Designing a minibinder against a DinB-like protein

A lone phenylalanine stands out in the site we are looking at. It sits in a target loop, near a helix that mixes valines and an isoleucine with charged side chains. Our target is a DinB-like domain-containing protein from unclassified Deltaproteobacteria, and our binder has 73 residues. Every structure and outcome here is computed, not measured at the bench.

The target: MLPNIQKQYDDLKLKLEALLQRLDSLTTERLYYKAGPDKWSIVEAVEHLVIAETGLIEELSKNIPISTLDPAAKTPDKHRIVIKVMERDIEVDVPHESLEPHGRTALEDLLAQWDDIRAMLPGLLAQIAPDKIEDPVFQHPFGGPLDIADTLQFFEVHFDNHMRHIDRILAQPEK

The starting binder: MDEFEKFLRQILPHLAEYIRRKRGSPSTTFTKEEFLEGAQEFLLFDPDDAQKLYEFYLEFRAKFGGDPDSFLQ

Predicted structure:
């Protein structure tokens, strides 16, 4: 794995480990509580992250080691705008209903799924040759085709955005 | 409307509200300078990304027409 990509992967791994410790400290009632029918529980926020990262792995598997995406379609200015907005606490709807959580999967099953998909990531990243590091590997709905560094940057910022979402849920009293 | 344009539609009203509040006026007309300042102050964009957002906003306005929520005519 290339050194800069290794660092991004290590950061994502540490963030997941920190989340798992937070979740383990919470009661089942807190984890599943919803403030309203249109508000996510903590478990639903986790489900959304698992759905999004499943999409990540599926897209990387298509485009590593050989990209099927058009490098001329890359839009770095749109990607930068998306990243900077995601770093702010502005609510943006998910771009597709398939990214909405269903609320029917137990936390333990979600975490097992997440472990399985995260275990695939090092093998995919190791297949990226140095001369292909700028090839697009992920089609982002807002930011366009992304190379691996921009893809991992988006998923890190997206993860952090939902950690702040979980913080906001925890800051509210139950019921 | 493509996905980036839907994304812009969701964020531009927040920027417009910031500009109106800073100005102390409900006026719907903003100068380019007010837009760029708002993007840098409210969204923490650097000047180059604020300029890029302004260019996307002009394209958005040209394709989809005026309002909603108070961008320049």
């Amino acid at each position: 794995m290339l050194p800069n990509i290794q660092k991004q992967y290590d950061d994502l791994k540490l963030k997941l480990e920190a989340l798992l410790q937070r979740l383990d400290s919470l009661t089942t009632e807190r984890l599943y509580y919803k403030a309203g029918p249109d508000k996510w529980s903590i478990v639903e926020a986790v489900e959304h992250l698992v759905i999004a990262e499943t999409g990540l792995i599926e897209e990387l598997s298509k485009n590593i080691p050989i990209s099927t995406l058009d490098p001329a379609a890359k839009t770095p200015d749109k990607h930068r705008i998306v990243i900077k907005v995601m770093e702010r606490d502005i609510e943006v709807d998910v771009p597709h209903e398939s990214l909405e959580p269903h609320g029917r999967t137990a936390l333990e099953d979600l975490l097992a799924q997440w472990d399985d998909i995260r275990a695939m990531l090092p093998g995919l990243l190791a297949q990226i040759a140095p001369d292909k590091i700028e090839d697009p590997v992920f089609q982002h709905p807002f930011g366009g085709p992304l190379d691996i560094a921009d893809t991992l940057q988006f998923f890190e910022v997206h993860f952090d955005n939902h950690m702040r979402h979980i913080d906001r849920i925890l800051a509210q009293p139950e019921k | 409307m493509d996905e980036f344009e839907k994304f812009l539609r969701q964020i531009l009203p927040h920027l417009a509200e910031y500009i109106r509040r800073k100005r102390g006026s409900p006026s719907t007309t903003f100068t380019k300078e007010e837009f760029l300042e708002g993007a840098q102050e409210f969204l923490l964009f650097d000047p180059d990304d604020a300029q890029k957002l302004y260019e996307f906003y002009l394209e958005f306005r040209a394709k989809f027409g005026g309002d909603p929520d108070s961008f320049l005519q």

Binder helix 1 lays F4 against target K78, and F7 among target V82, V85, V92 and that phenylalanine, F142. Helix 3 and the loop before it face the target's D77 to R88 stretch. Throughout, residues numbered 77 and above are the target's, and lower numbers are the binder's. Each trial mutates the parent, the best design so far.

Trial 1. Q10R+L44Y is predicted to bring a large loss in binding. In helix 1, Q10 rests on target V92 and D93 and hydrogen-bonds to the D93 backbone; arginine only grazes that loop. Tyrosine at loop position 44 still lies against target R88, so the lost backbone bond is a plausible cause.

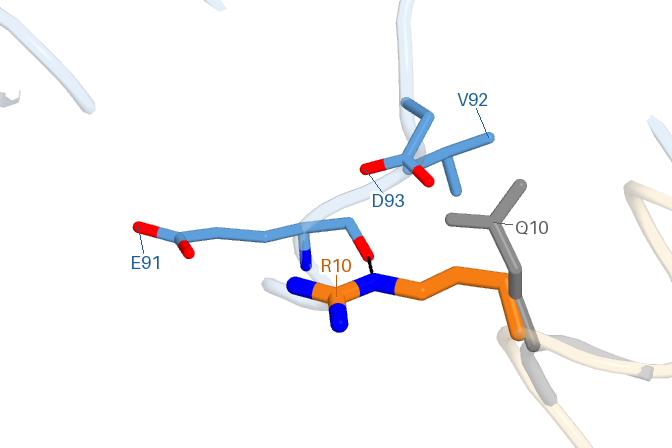
Q10R beside target E91, V92 and D93, with the old side chain gray, the new one orange and target residues blue. These views use one predicted model apiece and draw its polar contacts as dashes; some don't hold up in repeat predictions, and the text doesn't count them.

Trial 2. For E3M+I11V+L44E, predicted binding is up. In helix 1, methionine keeps target P141 and F142 and adds P95, while V11 still meets V85. E44 adds a salt bridge to target R88. Extra nonpolar contact and charge pairing may both help, though we cannot divide the credit. This becomes the parent.

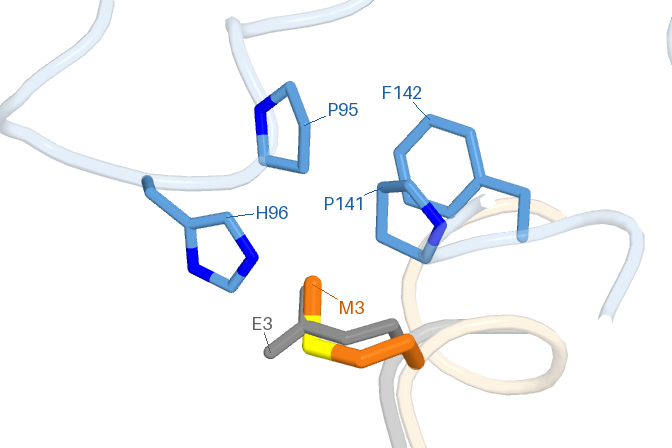
E3M with target P95, H96, P141 and F142.

Trial 3. Against the parent, F4L+D46I is predicted to give a far poorer binder. F4 now lies across target K78, I81 and V82, whereas leucine merely brushes F142. Loop residue 46 gives up only a faint contact with target K84, which makes the missing ring the likelier problem.

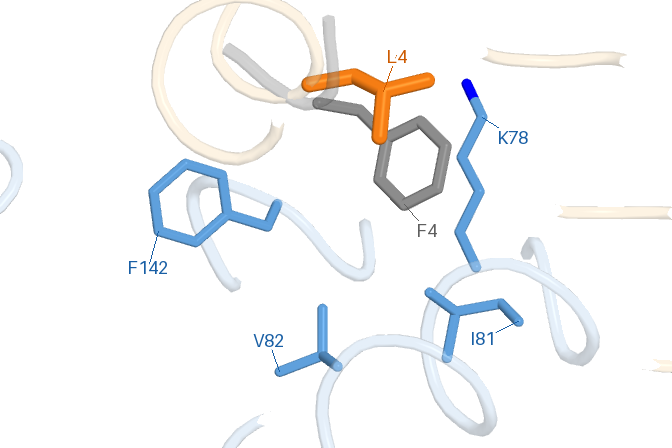
F4L with target K78, I81, V82 and F142.

Trial 4. With L58V+G66D, the modelled interaction is essentially unaffected. Position 58 in helix 3 and position 66 in a loop make no lasting contact with the target before or after, which probably explains the tolerance. We keep the parent.

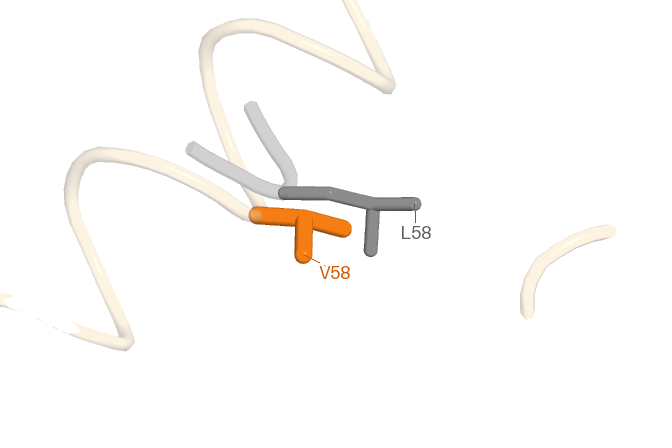
L58V, with no target residue near enough to draw.

Trial 5. Q10V+F56D renders the binder much weaker in the prediction. Valine keeps target V92 but cannot make glutamine's bond to D93. In helix 3, F56 covers target D77, K78 and I81; aspartate removes that cover and puts a negative charge beside D77, probably repelling it. Salt bridges from binder D49 and K52 also disappear.

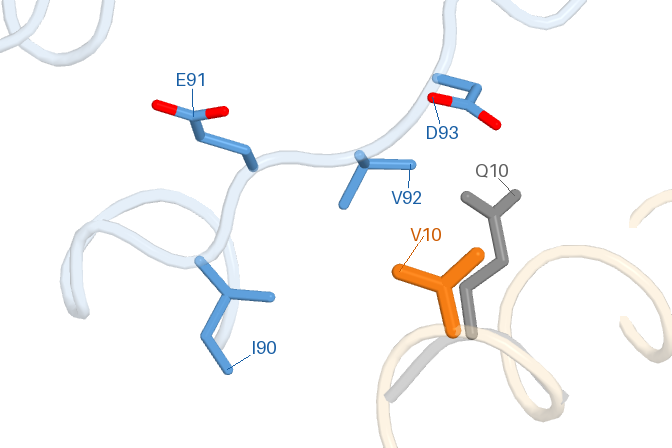
Q10V with target I90, E91, V92 and D93.

Trial 6. V11A+E44V makes no real difference to predicted binding. Alanine hardly reaches target V85. V44 gives up the R88 salt bridge but settles against target K84, with a backbone hydrogen bond. New contacts may offset the lost ones, and the parent stays.

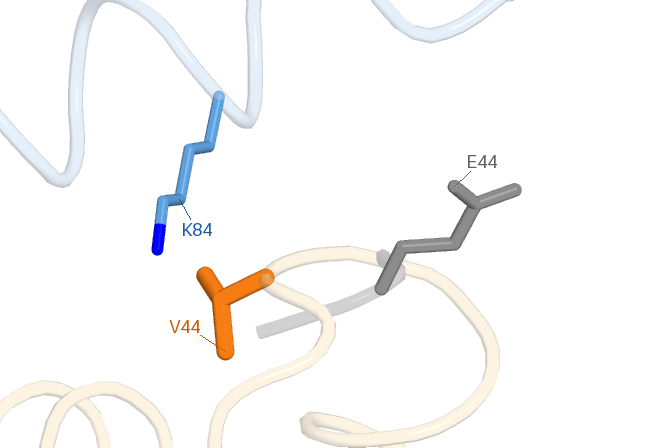
E44V near target K84, with the old binder laid onto the new pose.

Trial 7. For F7P+L53M, predicted binding is sharply down. Proline trades F7's nonpolar patch for target M86 alone, M53 in helix 3 scarcely reaches target I81, and the binder shifts position. Proline lacks both the aromatic ring and a backbone amide hydrogen, so it may also disturb helix 1.

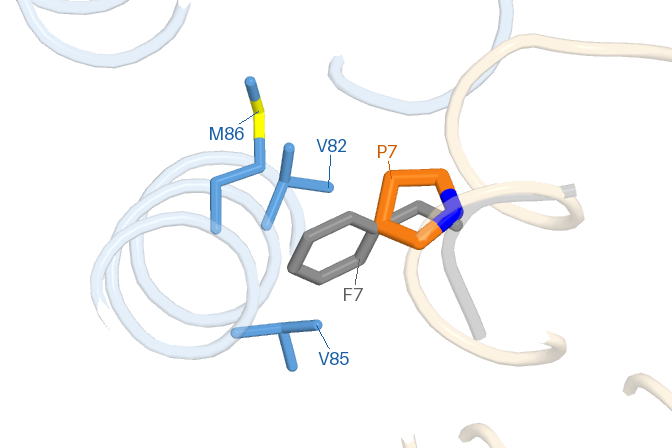
F7P with target V82, V85 and M86, the old binder laid onto the new pose.

Trial 8. Compared with the parent, F4E+D49E+L53Q is expected to bind far more poorly. The variant cannot be placed reliably, so we have no new contacts to read. In the parent, F4 and L53 both touch target I81, and D49 pairs with R80 and K84. Making two nonpolar contacts polar is a plausible cost.

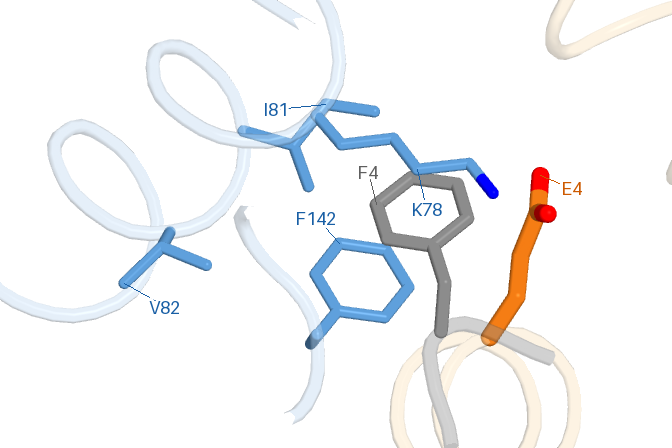
F4E with target K78, I81, V82 and F142.

Trial 9. With F4Q+F42V, the modelled interaction suffers badly. Glutamine hydrogen-bonds to target K78 and touches F142, but leaves I81 and V82. In helix 2, valine loses F42's contact with target I90. The new hydrogen bonds apparently cannot replace two aromatic rings.

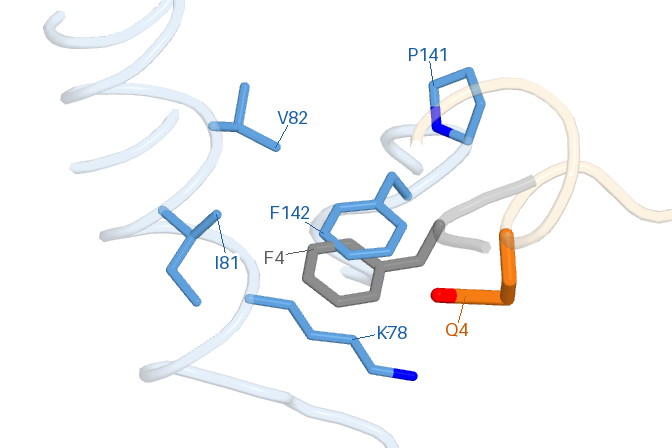
F4Q with target K78, I81, V82, P141 and F142.

Trial 10. F4M+E44H leaves predicted affinity much lower. Methionine retains only K78 of F4's target partners, and histidine swaps the R88 salt bridge for a hydrogen bond. Since trial 6 tolerates losing that bridge, suspicion falls on position 4, where a flexible chain may substitute poorly for a flat ring.

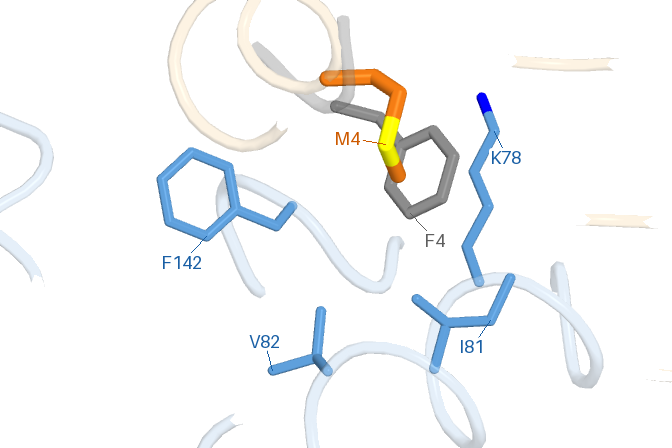
F4M with target K78, I81, V82 and F142.

Trial 11. F7A+F42N brings a large computed loss in binding. Alanine still touches target F142 but misses V82, V85 and V92, and asparagine lets go of I90. Both mutations probably leave nonpolar target surface uncovered.

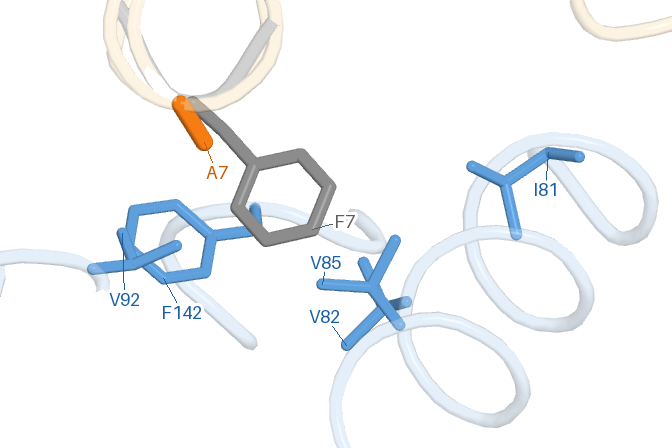
F7A with target I81, V82, V85, V92 and F142.

Trial 12. For F4A+E44D, expected binding is far down. Alanine touches only target F142, and aspartate, one carbon shorter than glutamate, hardly reaches R88. Binder F7 also loses target V92, as it does in trials 3, 9 and 10, suggesting that F4 helps seat the rest of helix 1.

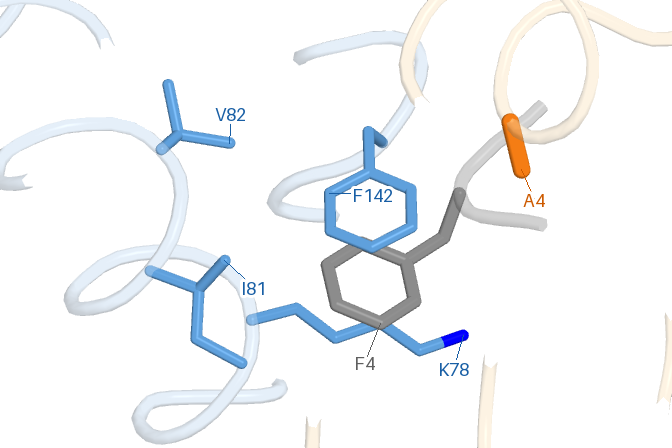
F4A with target K78, I81, V82 and F142.

Trial 13. Against the parent, M3S+Q51E+K52I is predicted to bind about equally well. Serine loses target P95. In helix 3, I52 exchanges a salt bridge with target D77 for added contact with I81, while position 51 stays clear of the target. These changes may cancel or each be minor; none is kept.

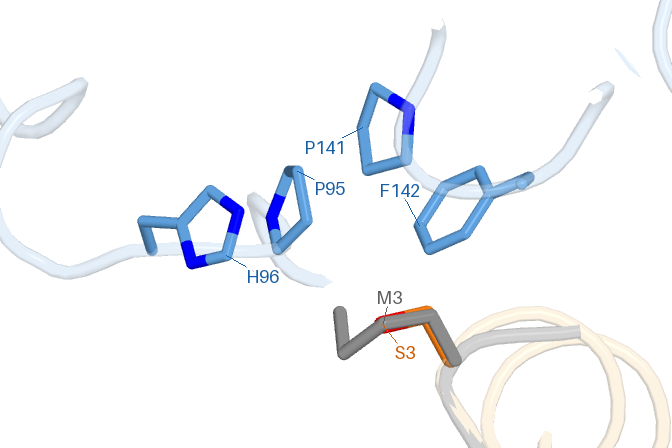
M3S with target P95, H96, P141 and F142.

Trial 14. With F4E+F45T, the computed interaction suffers greatly. Glutamate forms a salt bridge with target K78 but abandons I81 and V82. In the binder's loop, threonine keeps target K84 and loses I81 and V85. One new charge pair seems poor compensation, especially as the D49 bridge to K84 also breaks.

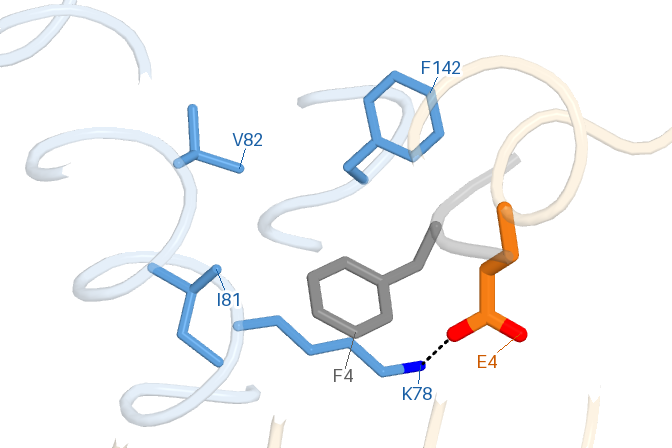
F4E with target K78, I81, V82 and F142.

Trial 15. M3S+K52I leaves predicted affinity about where it is. Again S3 loses target P95 and I52 gains I81. This is trial 13 without Q51E, so that mutation appears to matter little. The parent stays.

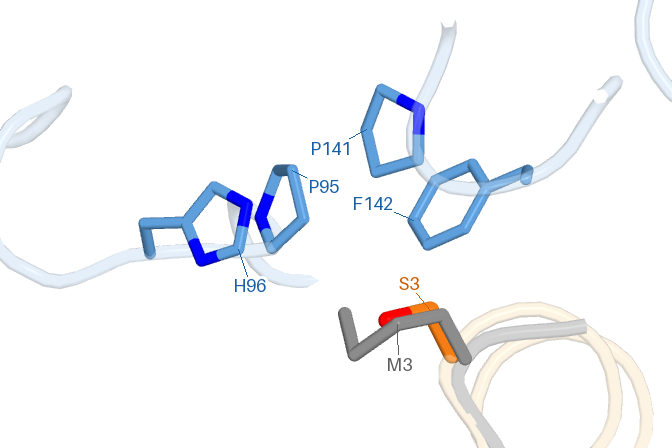
M3S beside target P95, H96, P141 and F142.

Trial 16. F7I+Q10Y produces a large loss in modelled binding. Isoleucine holds target V82 and V85 but misses V92 and F142. Tyrosine still lies on V92 and D93 and hydrogen-bonds to D93, though no longer to its backbone. Similar chemistry seems insufficient when the shapes differ.

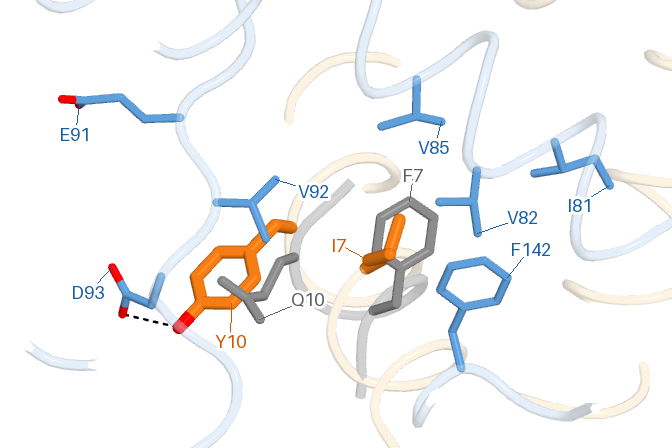
F7I+Q10Y with target I81, V82, V85, E91, V92, D93 and F142.

Trial 17. For R23L+K52I, predicted binding is up. I52 again loses the salt bridge and rests on target D77 and I81, while position 23 in helix 1 has no lasting target contact either way. K52I gives no gain alongside M3S, so keeping M3 or adding L23 may matter; the contacts do not settle which. This becomes the parent.

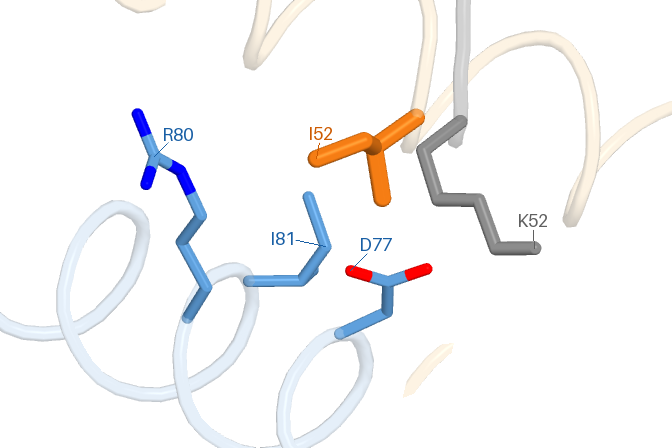
K52I with target D77, R80 and I81.

Trial 18. Against this parent, F7T+E44A+D49W is predicted to give a far poorer binder. No dependable placement emerges, so we can only reason from what is removed: the ring over the target's valines, and the acids that pair with target R80, K84 and R88.

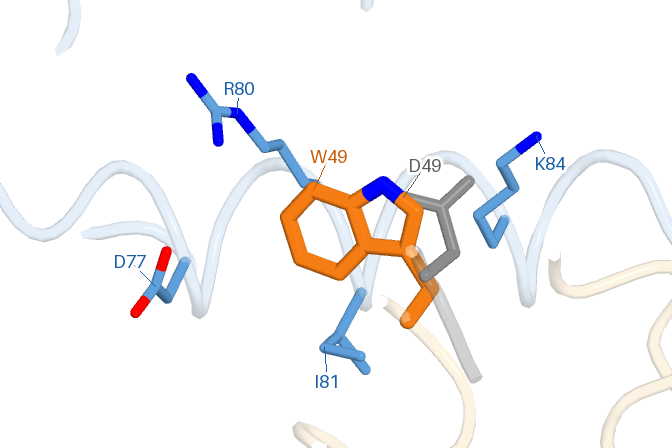
D49W with target D77, R80, I81 and K84.

The best design overall comes from trial 17 and carries E3M+I11V+R23L+L44E+K52I. Its interface is confidently modelled, and it is predicted to bind better than the start.

The final binder: MDMFEKFLRQVLPHLAEYIRRKLGSPSTTFTKEEFLEGAQEFLEFDPDDAQILYEFYLEFRAKFGGDPDSFLQ

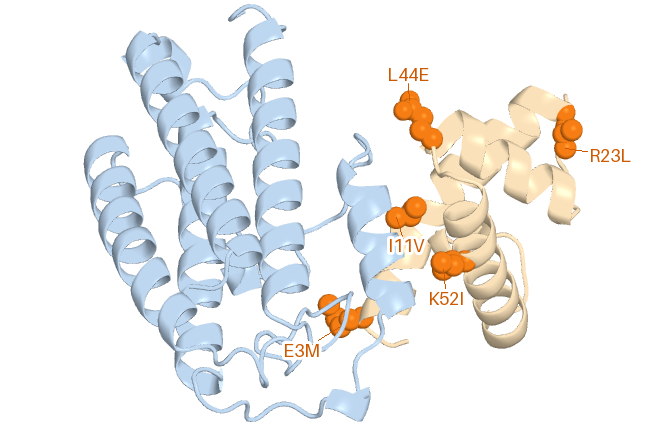
The final complex, with the target pale blue, the binder pale orange and side chains that differ from the start as orange spheres.

So what does this target want? The predictions favor phenylalanine at binder positions 4 and 7, the first over target K78, I81 and V82, the second among V82, V85, V92 and F142. They also favor glutamine at 10, bonded to the target's D93 backbone. Every variant altering one of these three fares far worse, although each carries another mutation too.

Around that core, the favored design has nonpolar I52, L53 and F56 on target I81, M3 by target P95, and acids at 44 and 49 facing the target's R88, R80 and K84. Positions 3, 11 and 44 allow some variation, as do 51, 58 and 66 away from the contacts. The predictions argue against smaller or polar replacements for the interface phenylalanines, even when these add a hydrogen bond or salt bridge, and against a negative charge beside target D77.